# Substitutions in a minibinder against an RES domain-containing protein

The target was an RES domain-containing protein from Burkholderiales.

Target sequence: MWHGGRRWNERPAVQPPKQGRYECGPGIYLTNQYERARHKYARGNGVTTLVSMKDNISWLEQKSLPLQVMQDYVRQTRGFRKRDELLADLATSASRLGNDLIPASYLVNLCVYYDVLSGSQGVRLAAWLVEQGIDASLYNVNLEEQWVIVFNPAIIERYRTVPAAEVSLEQYNLPRLNLPFK

Starting binder sequence: GKEIDFENGSYAGQTREEYIEFLFIQFKDTAELFPWNVSEEEIRKFVKENVNKQYHDAFKAFFDKFKDR

Predicted structure:
Amino acid sequence: MWHGGRRWNERPAVQPPKQGRYECGPGIYLTNQYERARHKYARGNGVTTLVSMKDNISWLEQKSLPLQVMQDYVRQTRGFRKRDELLADLATSASRLGNDLIPASYLVNLCVYYDVLSGSQGVRLAAWLVEQGIDASLYNVNLEEQWVIVFNPAIIERYRTVPAAEVSLEQYNLPRLNLPFK
Amino acid sequence: GKEIDFENGSYAGQTREEYIEFLFIQFKDTAELFPWNVSEEEIRKFVKENVNKQYHDAFKAFFDKFKDR
Repeated sequence: MWHGGRRWNERPAVQPPKQGRYECGPGIYLTNQYERARHKYARGNGVTTLVSMKDNISWLEQKSLPLQVMQDYVRQTRGFRKRDELLADLATSASRLGNDLIPASYLVNLCVYYDVLSGSQGVRLAAWLVEQGIDASLYNVNLEEQWVIVFNPAIIERYRTVPAAEVSLEQYNLPRLNLPFK
Repeated sequence: GKEIDFENGSYAGQTREEYIEFLFIQFKDTAELFPWNVSEEEIRKFVKENVNKQYHDAFKAFFDKFKDR
């Protein structure tokens, strides 16, 4: 995967957004497409970093969590806006599904909808997802581009800044990931 | 609309066609998580009507329209 942005002098951490909010959820954003990283995401004096991830990643899109676990996060997180609305929507979802195990992506989508990921709240959600054993999200940007949104920096195995002259043609469009047994 | 800043978890520098495809994929994936009973045709129509919005505004409008179905 490719990262476009500031040079990584050490393993990155999930940071509060520089401005505004996490539009597509919290995390470290990686792309399979080099030219997107270089020309759009590195912006100005940024660099491109080739990132290898460990095997056996726990993906957000493959996890369901008990309703109570999600509601406890919402109740217990200090400074959480729209708490009552989000608790009600979680309960309604469980009722409509006929199941108290709710897709973990649902909580992230509700947090984006209610605009509750500004400041440190996105970092808190990412850390909480890691506590639930969830490492990353796979995000289909279009038919060719995917993002990996990293919640758990420990899944980053190796990383290297790559000058443009050293990028091979086969690295321009890295393969899309398919989630096993989805 | 404003460019999405990838360093802050935003999608940046897209064309109108790229943004239409982006919105459609996100809203289809969202609708599959929820029992909203919304068709792909309805989603495509919604995306075209909201393509000039920034992502969060389009996403919120999508939720507002469909979350109680």

All structures and outcomes described here were computed from predicted complexes, and none was measured.

## 1. Candidate I25N/F34V

In the binder's first helix, I25 lay against target N140 and N142, and F34 against target Y106. For the I25N/F34V variant, predicted affinity fell sharply relative to the starting design, which remained the parent.

The variant could not be placed reliably on the target. Both substitutions removed nonpolar surface, a plausible cause, but their effects could not be separated.

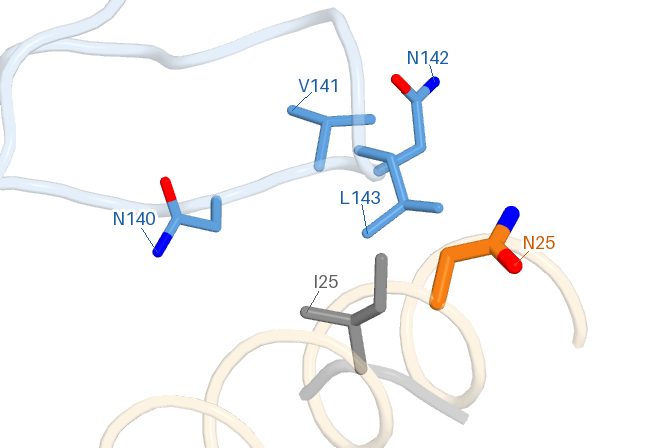
Binder substitution I25N beside target N140 and N142, with the old side chain in gray, the new one in orange and target residues in blue. In every panel, a dashed line is a polar contact in that particular model; a bond that most other predictions lack is treated as absent in the text.

## 2. Candidate N8D/D68N

Both positions were in binder loops, where N8 rested on target P17 and D68 grazed target R96. The pair was classed as strongly affinity-reducing in the prediction and was dropped.

No dependable binding geometry emerged, so contacts could not explain the result. The substitutions preserved size while moving a negative charge between distant positions, suggesting that charge placement or hydrogen bonding mattered.

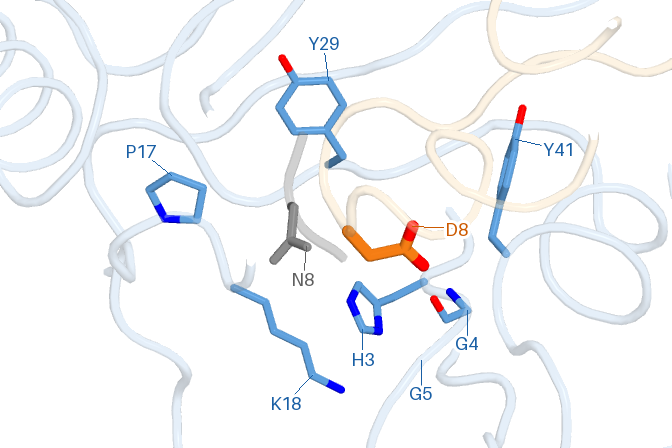
Binder N8D near target P17, K18 and Y29, with the variant laid onto the earlier design's pose.

## 3. Candidate D29A/F63Q

Binder D29, in the first helix, brushed target N140, while F63, in the third, packed against target N109 and Y113. The computed binding outlook for D29A/F63Q was strongly negative, and the parent was kept.

The variant's position on the target was uncertain. Polar glutamine may have suited the surface beside target Y113 poorly, although losing the aspartate could also have contributed.

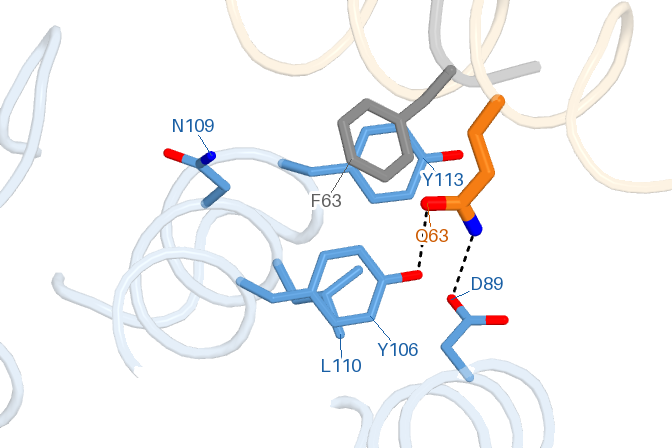
Binder F63Q among target Y106, N109, L110 and Y113.

## 4. Candidate Q14M/F63M

Methionine replaced both the binder's loop residue Q14, which scarcely reached target R36, and F63, which lay on target N109 and Y113. The outcome was a large improvement in predicted binding, and this candidate became the parent.

M14 packed against target R36 and W147, while M63 retained contact with target Y113. The binder shifted, gaining hydrogen bonds from Y11 to target E23 and from the P35 backbone to target R96, but losing others to target L143 and E23. Methionine's flexible, nonpolar chain probably suited the tryptophan ring and arginine stem better than glutamine did, although neither substitution was tested alone.

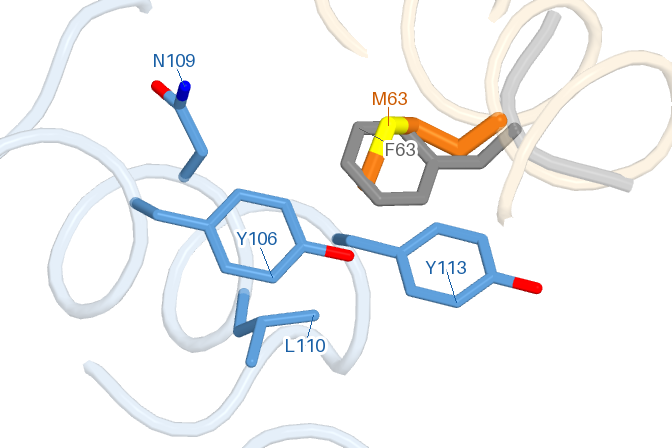
Binder F63M with target N109, L110 and Y113.

## 5. Candidate D64F

D64, in the binder's third helix, both touched and hydrogen-bonded to target Y113. In the D64F mutant, modelled binding was greatly diminished, so the parent stood.

Phenylalanine made only glancing contact with the tyrosine, and binder H56 lost its hydrogen bond to the backbone of target V112. A new salt bridge between binder D68 and target R96 did not compensate. Position 64 apparently needed a hydrogen-bonding partner for the tyrosine more than an aromatic ring.

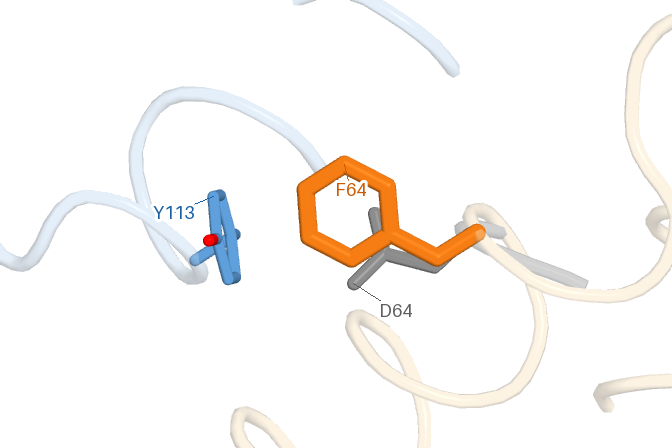
Binder D64F beside target Y113, with the old binder laid onto the new pose.

## 6. Candidate R69M

The binder's last residue, R69, hydrogen-bonded to target R96 through its backbone. With R69M, the binder was predicted to hold the target less firmly, and arginine was retained.

M69 kept that bond, but the binder shifted and lost the hydrogen bonds linking Y11 to target E23 and P35 to target R96. The cost may therefore have been indirect.

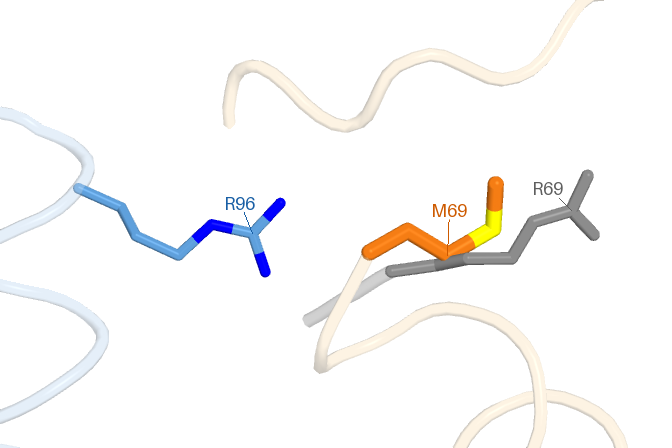
Binder R69M next to target R96.

## 7. Candidate R69A

The same terminal arginine, with its backbone bond to target R96, was shortened to alanine. For this variant, expected affinity fell below that of the parent, which was kept.

The backbone bond again survived, while binder P35 lost its bond to target R96 and binder W36 left target Y106. Since both long and short neutral replacements fared worse, the positive charge may have helped, although no salt bridge showed how.

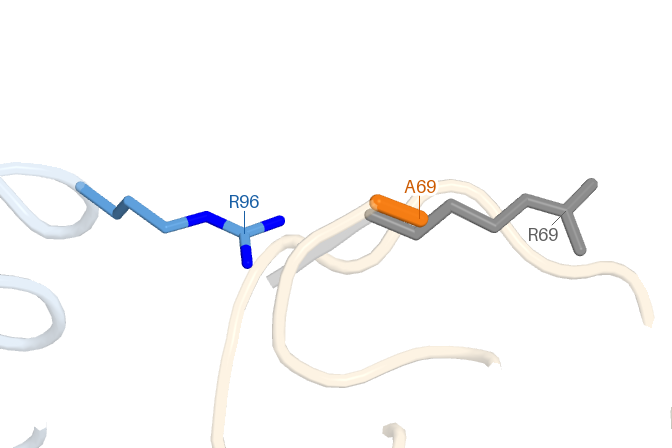
Binder R69A next to target R96.

## 8. Candidate Y55E/D68K

Binder Y55, in the third helix, covered target E23 and C24. In the binder's tail, D68 touched target T92, bonded through its backbone to target R96 and sat near the like-charged target D89. The prediction classed Y55E/D68K as strongly affinity-reducing, and it was set aside.

E55 brought a negative charge close to target E23, and K68 had no lasting target contact. Repulsion, lost aromatic packing and a loosened tail were all plausible contributors.

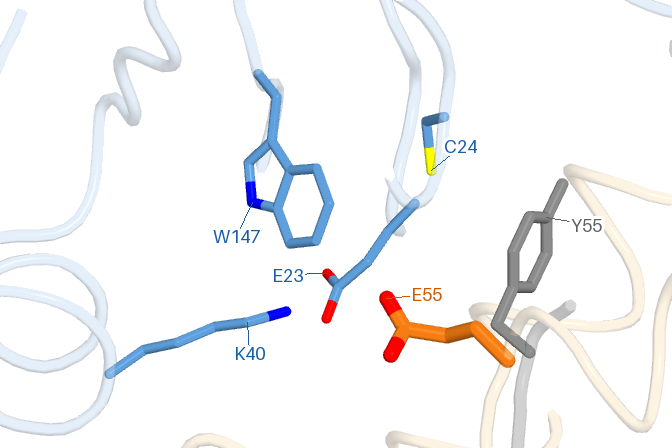
Binder Y55E near target E23, C24, K40 and W147.

## 9. Candidate K60R

K60, in the binder's third helix, lay along target Y113. The predicted binding outlook for K60R was negative, so lysine stayed.

Arginine still packed against the tyrosine, but the distant hydrogen bond between binder Y11 and target E23 disappeared. Local contacts did not explain the decline, and conserving the charge was evidently not enough.

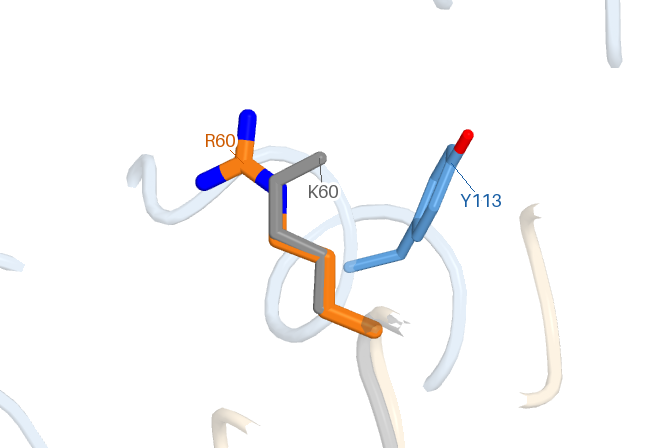
Binder K60R beside target Y113.

## 10. Candidate A12L/R44K

The binder was changed at loop residue A12, whose backbone hydrogen-bonded to target R36, and at R44, a second-helix residue without persistent target contact. The outcome was essentially no change in predicted binding, and neither substitution was carried forward from this candidate.

L12 kept the backbone bond without adding packing, and K44 did not engage the target, consistent with the neutral result.

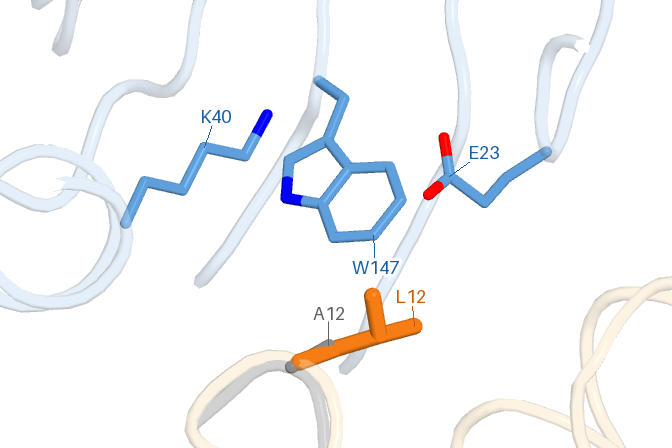
Binder A12L near target E23, K40 and W147.

## 11. Candidate A12D/M63F

Binder A12 offered its backbone to target R36, and binder M63 rested on target Y113. In the A12D/M63F mutant, computed binding was roughly preserved, and the parent remained.

D12 lost the backbone bond and lay against target K40, close to the like charge of target E23. F63 packed against target L110 and Y113. Tolerance of the original phenylalanine hinted that M14 had supplied much of the earlier gain, although D12 prevented a clean comparison.

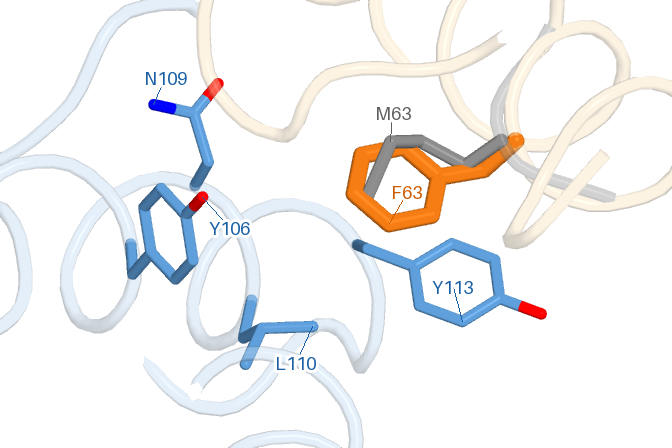
Binder M63F among target Y106, N109, L110 and Y113.

## 12. Candidate P35L

P35, in the loop after the binder's first helix, made a backbone hydrogen bond to target R96. With P35L, the binder was predicted to hold the target more firmly, and this candidate became the parent.

L35 packed against R96 and L97 on a target helix. Nearby, binder L33 gained contact with target S105 and a backbone bond to target Y106, and binder F34 traded target L97 for N109. Leucine probably supplied nonpolar surface beyond proline's reach, and removing the ring may have let its neighbours settle differently.

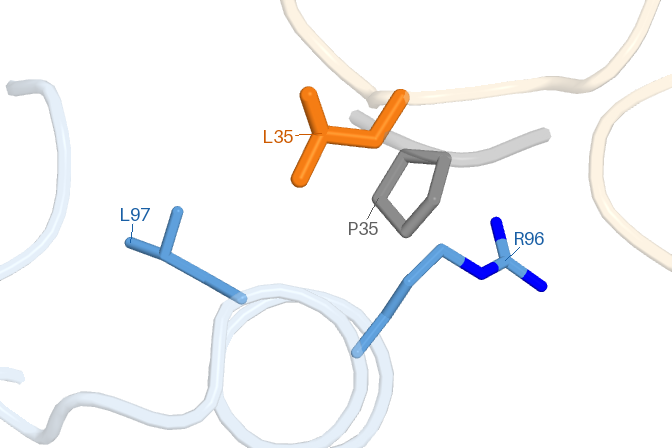
Binder P35L beside target R96 and L97.

## 13. Candidate A12L

Binder A12, still bonded through its backbone to target R36, was again replaced by leucine, now alone and in a parent carrying L35. For this variant, predicted affinity rose, making it the new parent.

L12 kept the bond and also packed against target E23 and K40, presumably along their hydrocarbon stems. Binder L35 and D68 gained backbone bonds to target R96, while binder Y11 lost its bond to target E23. The contrast with candidate 10 suggested that the benefit depended on context, either the presence of L35 or the absence of K44.

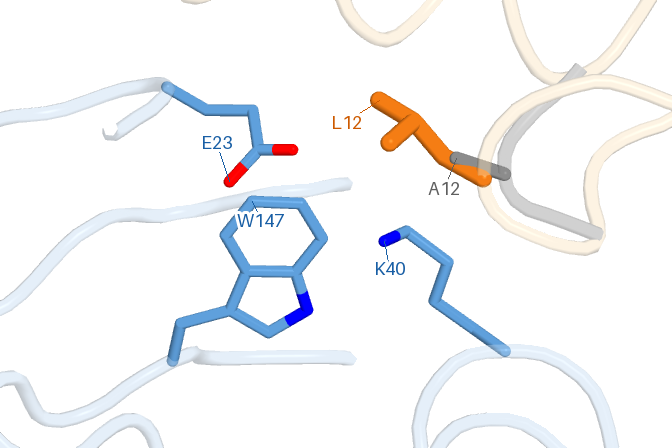
Binder A12L with target E23, K40 and W147.

## 14. Candidate L33A/K60R

Late in the binder's first helix, L33 nestled among target P103, S105 and Y106, with a backbone bond to the last. Binder K60 touched target Y113. The pair was classed as strongly reducing predicted affinity and was discarded.

A33 no longer engaged the target, binder F34 lost target N109, and R60 stayed on target Y113. K60R alone had carried a smaller penalty in an earlier parent, so the lost leucine packing probably added to the damage.

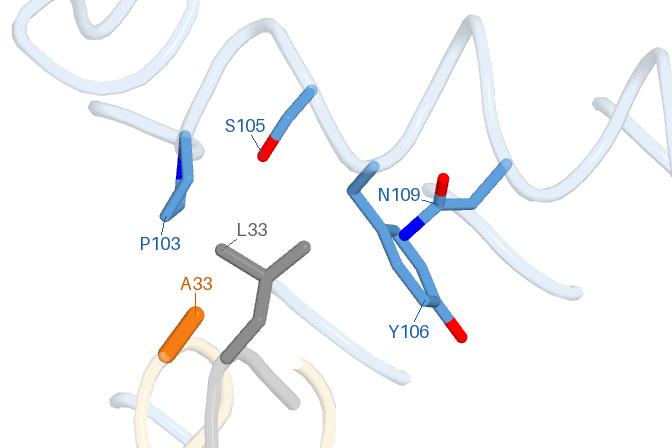
Binder L33A near target P103, S105, Y106 and N109.

## 15. Candidate L12V/D68L

Binder L12 touched target E23 and K40 and bonded to target R36, while binder D68 bonded to target R96, both through their backbones. The modelled binding outlook for L12V/D68L was negative, leaving the parent in place.

V12 exchanged the leucine's contacts for target R43, and L68 found no stable partner. Shorter, beta-branched valine may have fitted the loop less well, but the loss at the tail could equally have been responsible.

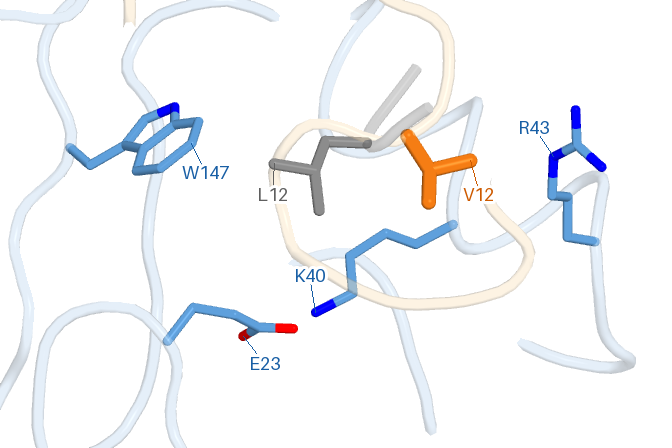
Binder L12V near target E23, K40 and R43.

## 16. Candidate L12D/F59W

Changes were made at binder L12, which lay against target E23 and K40, and at third-helix F59, which met target N109, V112 and Y113. The outcome was a decline in expected binding, and the parent was retained.

D12 kept only the backbone bond to target R36, whereas W59 had the same partners as phenylalanine. Binder F34, L35 and W36 also lost contacts with target S93 or R96. Lost leucine packing was a likely contributor, though the bulkier tryptophan may also have disturbed the fit.

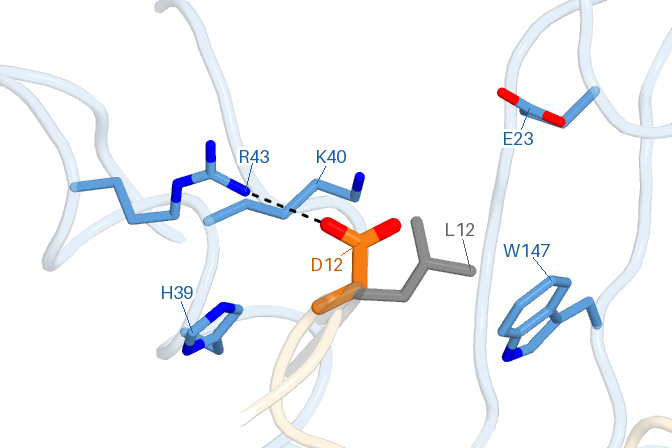
Binder L12D near target E23, H39, K40 and R43.

## 17. Candidate F34I

At the end of the binder's first helix, F34 sat among target S93, Y106, N109 and L110. In the F34I mutant, predicted binding was greatly diminished, and phenylalanine stayed.

I34 reached only target Y106, and the flanking binder residues L33 and L35 lost their backbone bonds to the target. Hydrophobicity alone appeared insufficient at a site that probably required the ring's reach and flat shape.

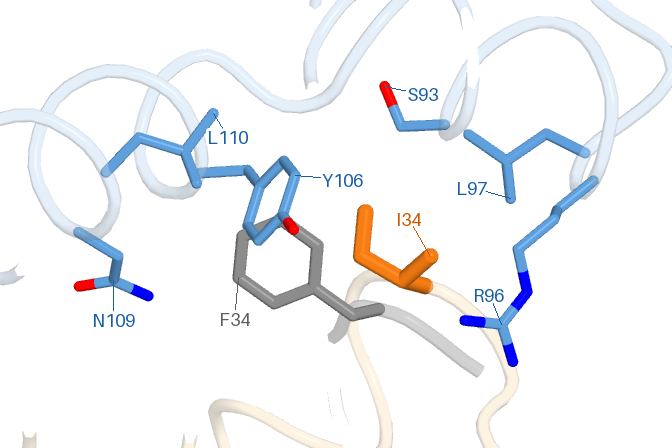
Binder F34I among target S93, Y106, N109 and L110.

## What the target wanted from a binder

The best design was candidate 13, which carried A12L/Q14M/P35L/F63M and was predicted to bind far better than the start, with a confidently modelled interface.

Final sequence: GKEIDFENGSYLGMTREEYIEFLFIQFKDTAELFLWNVSEEEIRKFVKENVNKQYHDAFKAFMDKFKDR

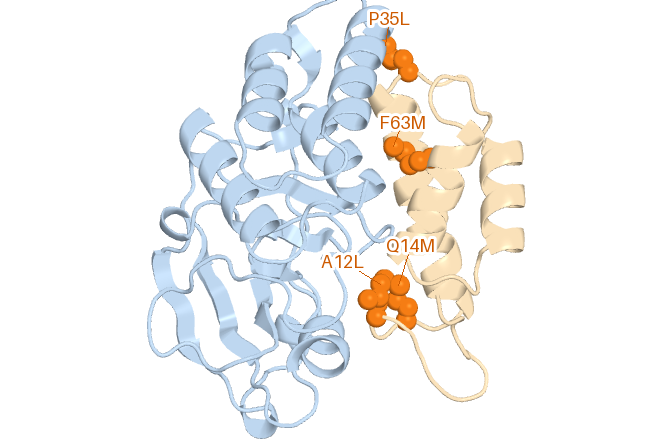
The final complex, with the target in pale blue, the binder in pale orange and side chains that differ from the start as orange spheres.

The predictions favored a nonpolar run at binder positions 33 to 35: leucine against target P103 and Y106, phenylalanine reaching target S93, N109 and L110, and leucine on target R96 and L97. In the binder's early loop, they favored long nonpolar side chains, with L12 against target E23 and K40 and M14 against target R36 and W147. The benefit of L12 depended on context, and that of M14 was never isolated.

Around target Y113, the preferred binder offered a hydrogen-bonding aspartate at 64, lysine at 60, phenylalanine at 59 and methionine, or possibly phenylalanine, at 63. It also retained I25 against target N140 and N142, Y55 against target E23 and C24, and a charged tail in which K67 paired with target D89 while the backbones of D68 and R69 engaged target R96.

Single substitutions in the binder argued against isoleucine at 34, arginine at 60, phenylalanine at 64 and neutral residues at 69. Less directly, the predictions for paired substitutions discouraged shortening L33, making 25 or 63 polar, replacing D68, or placing an acid at 55 beside target E23.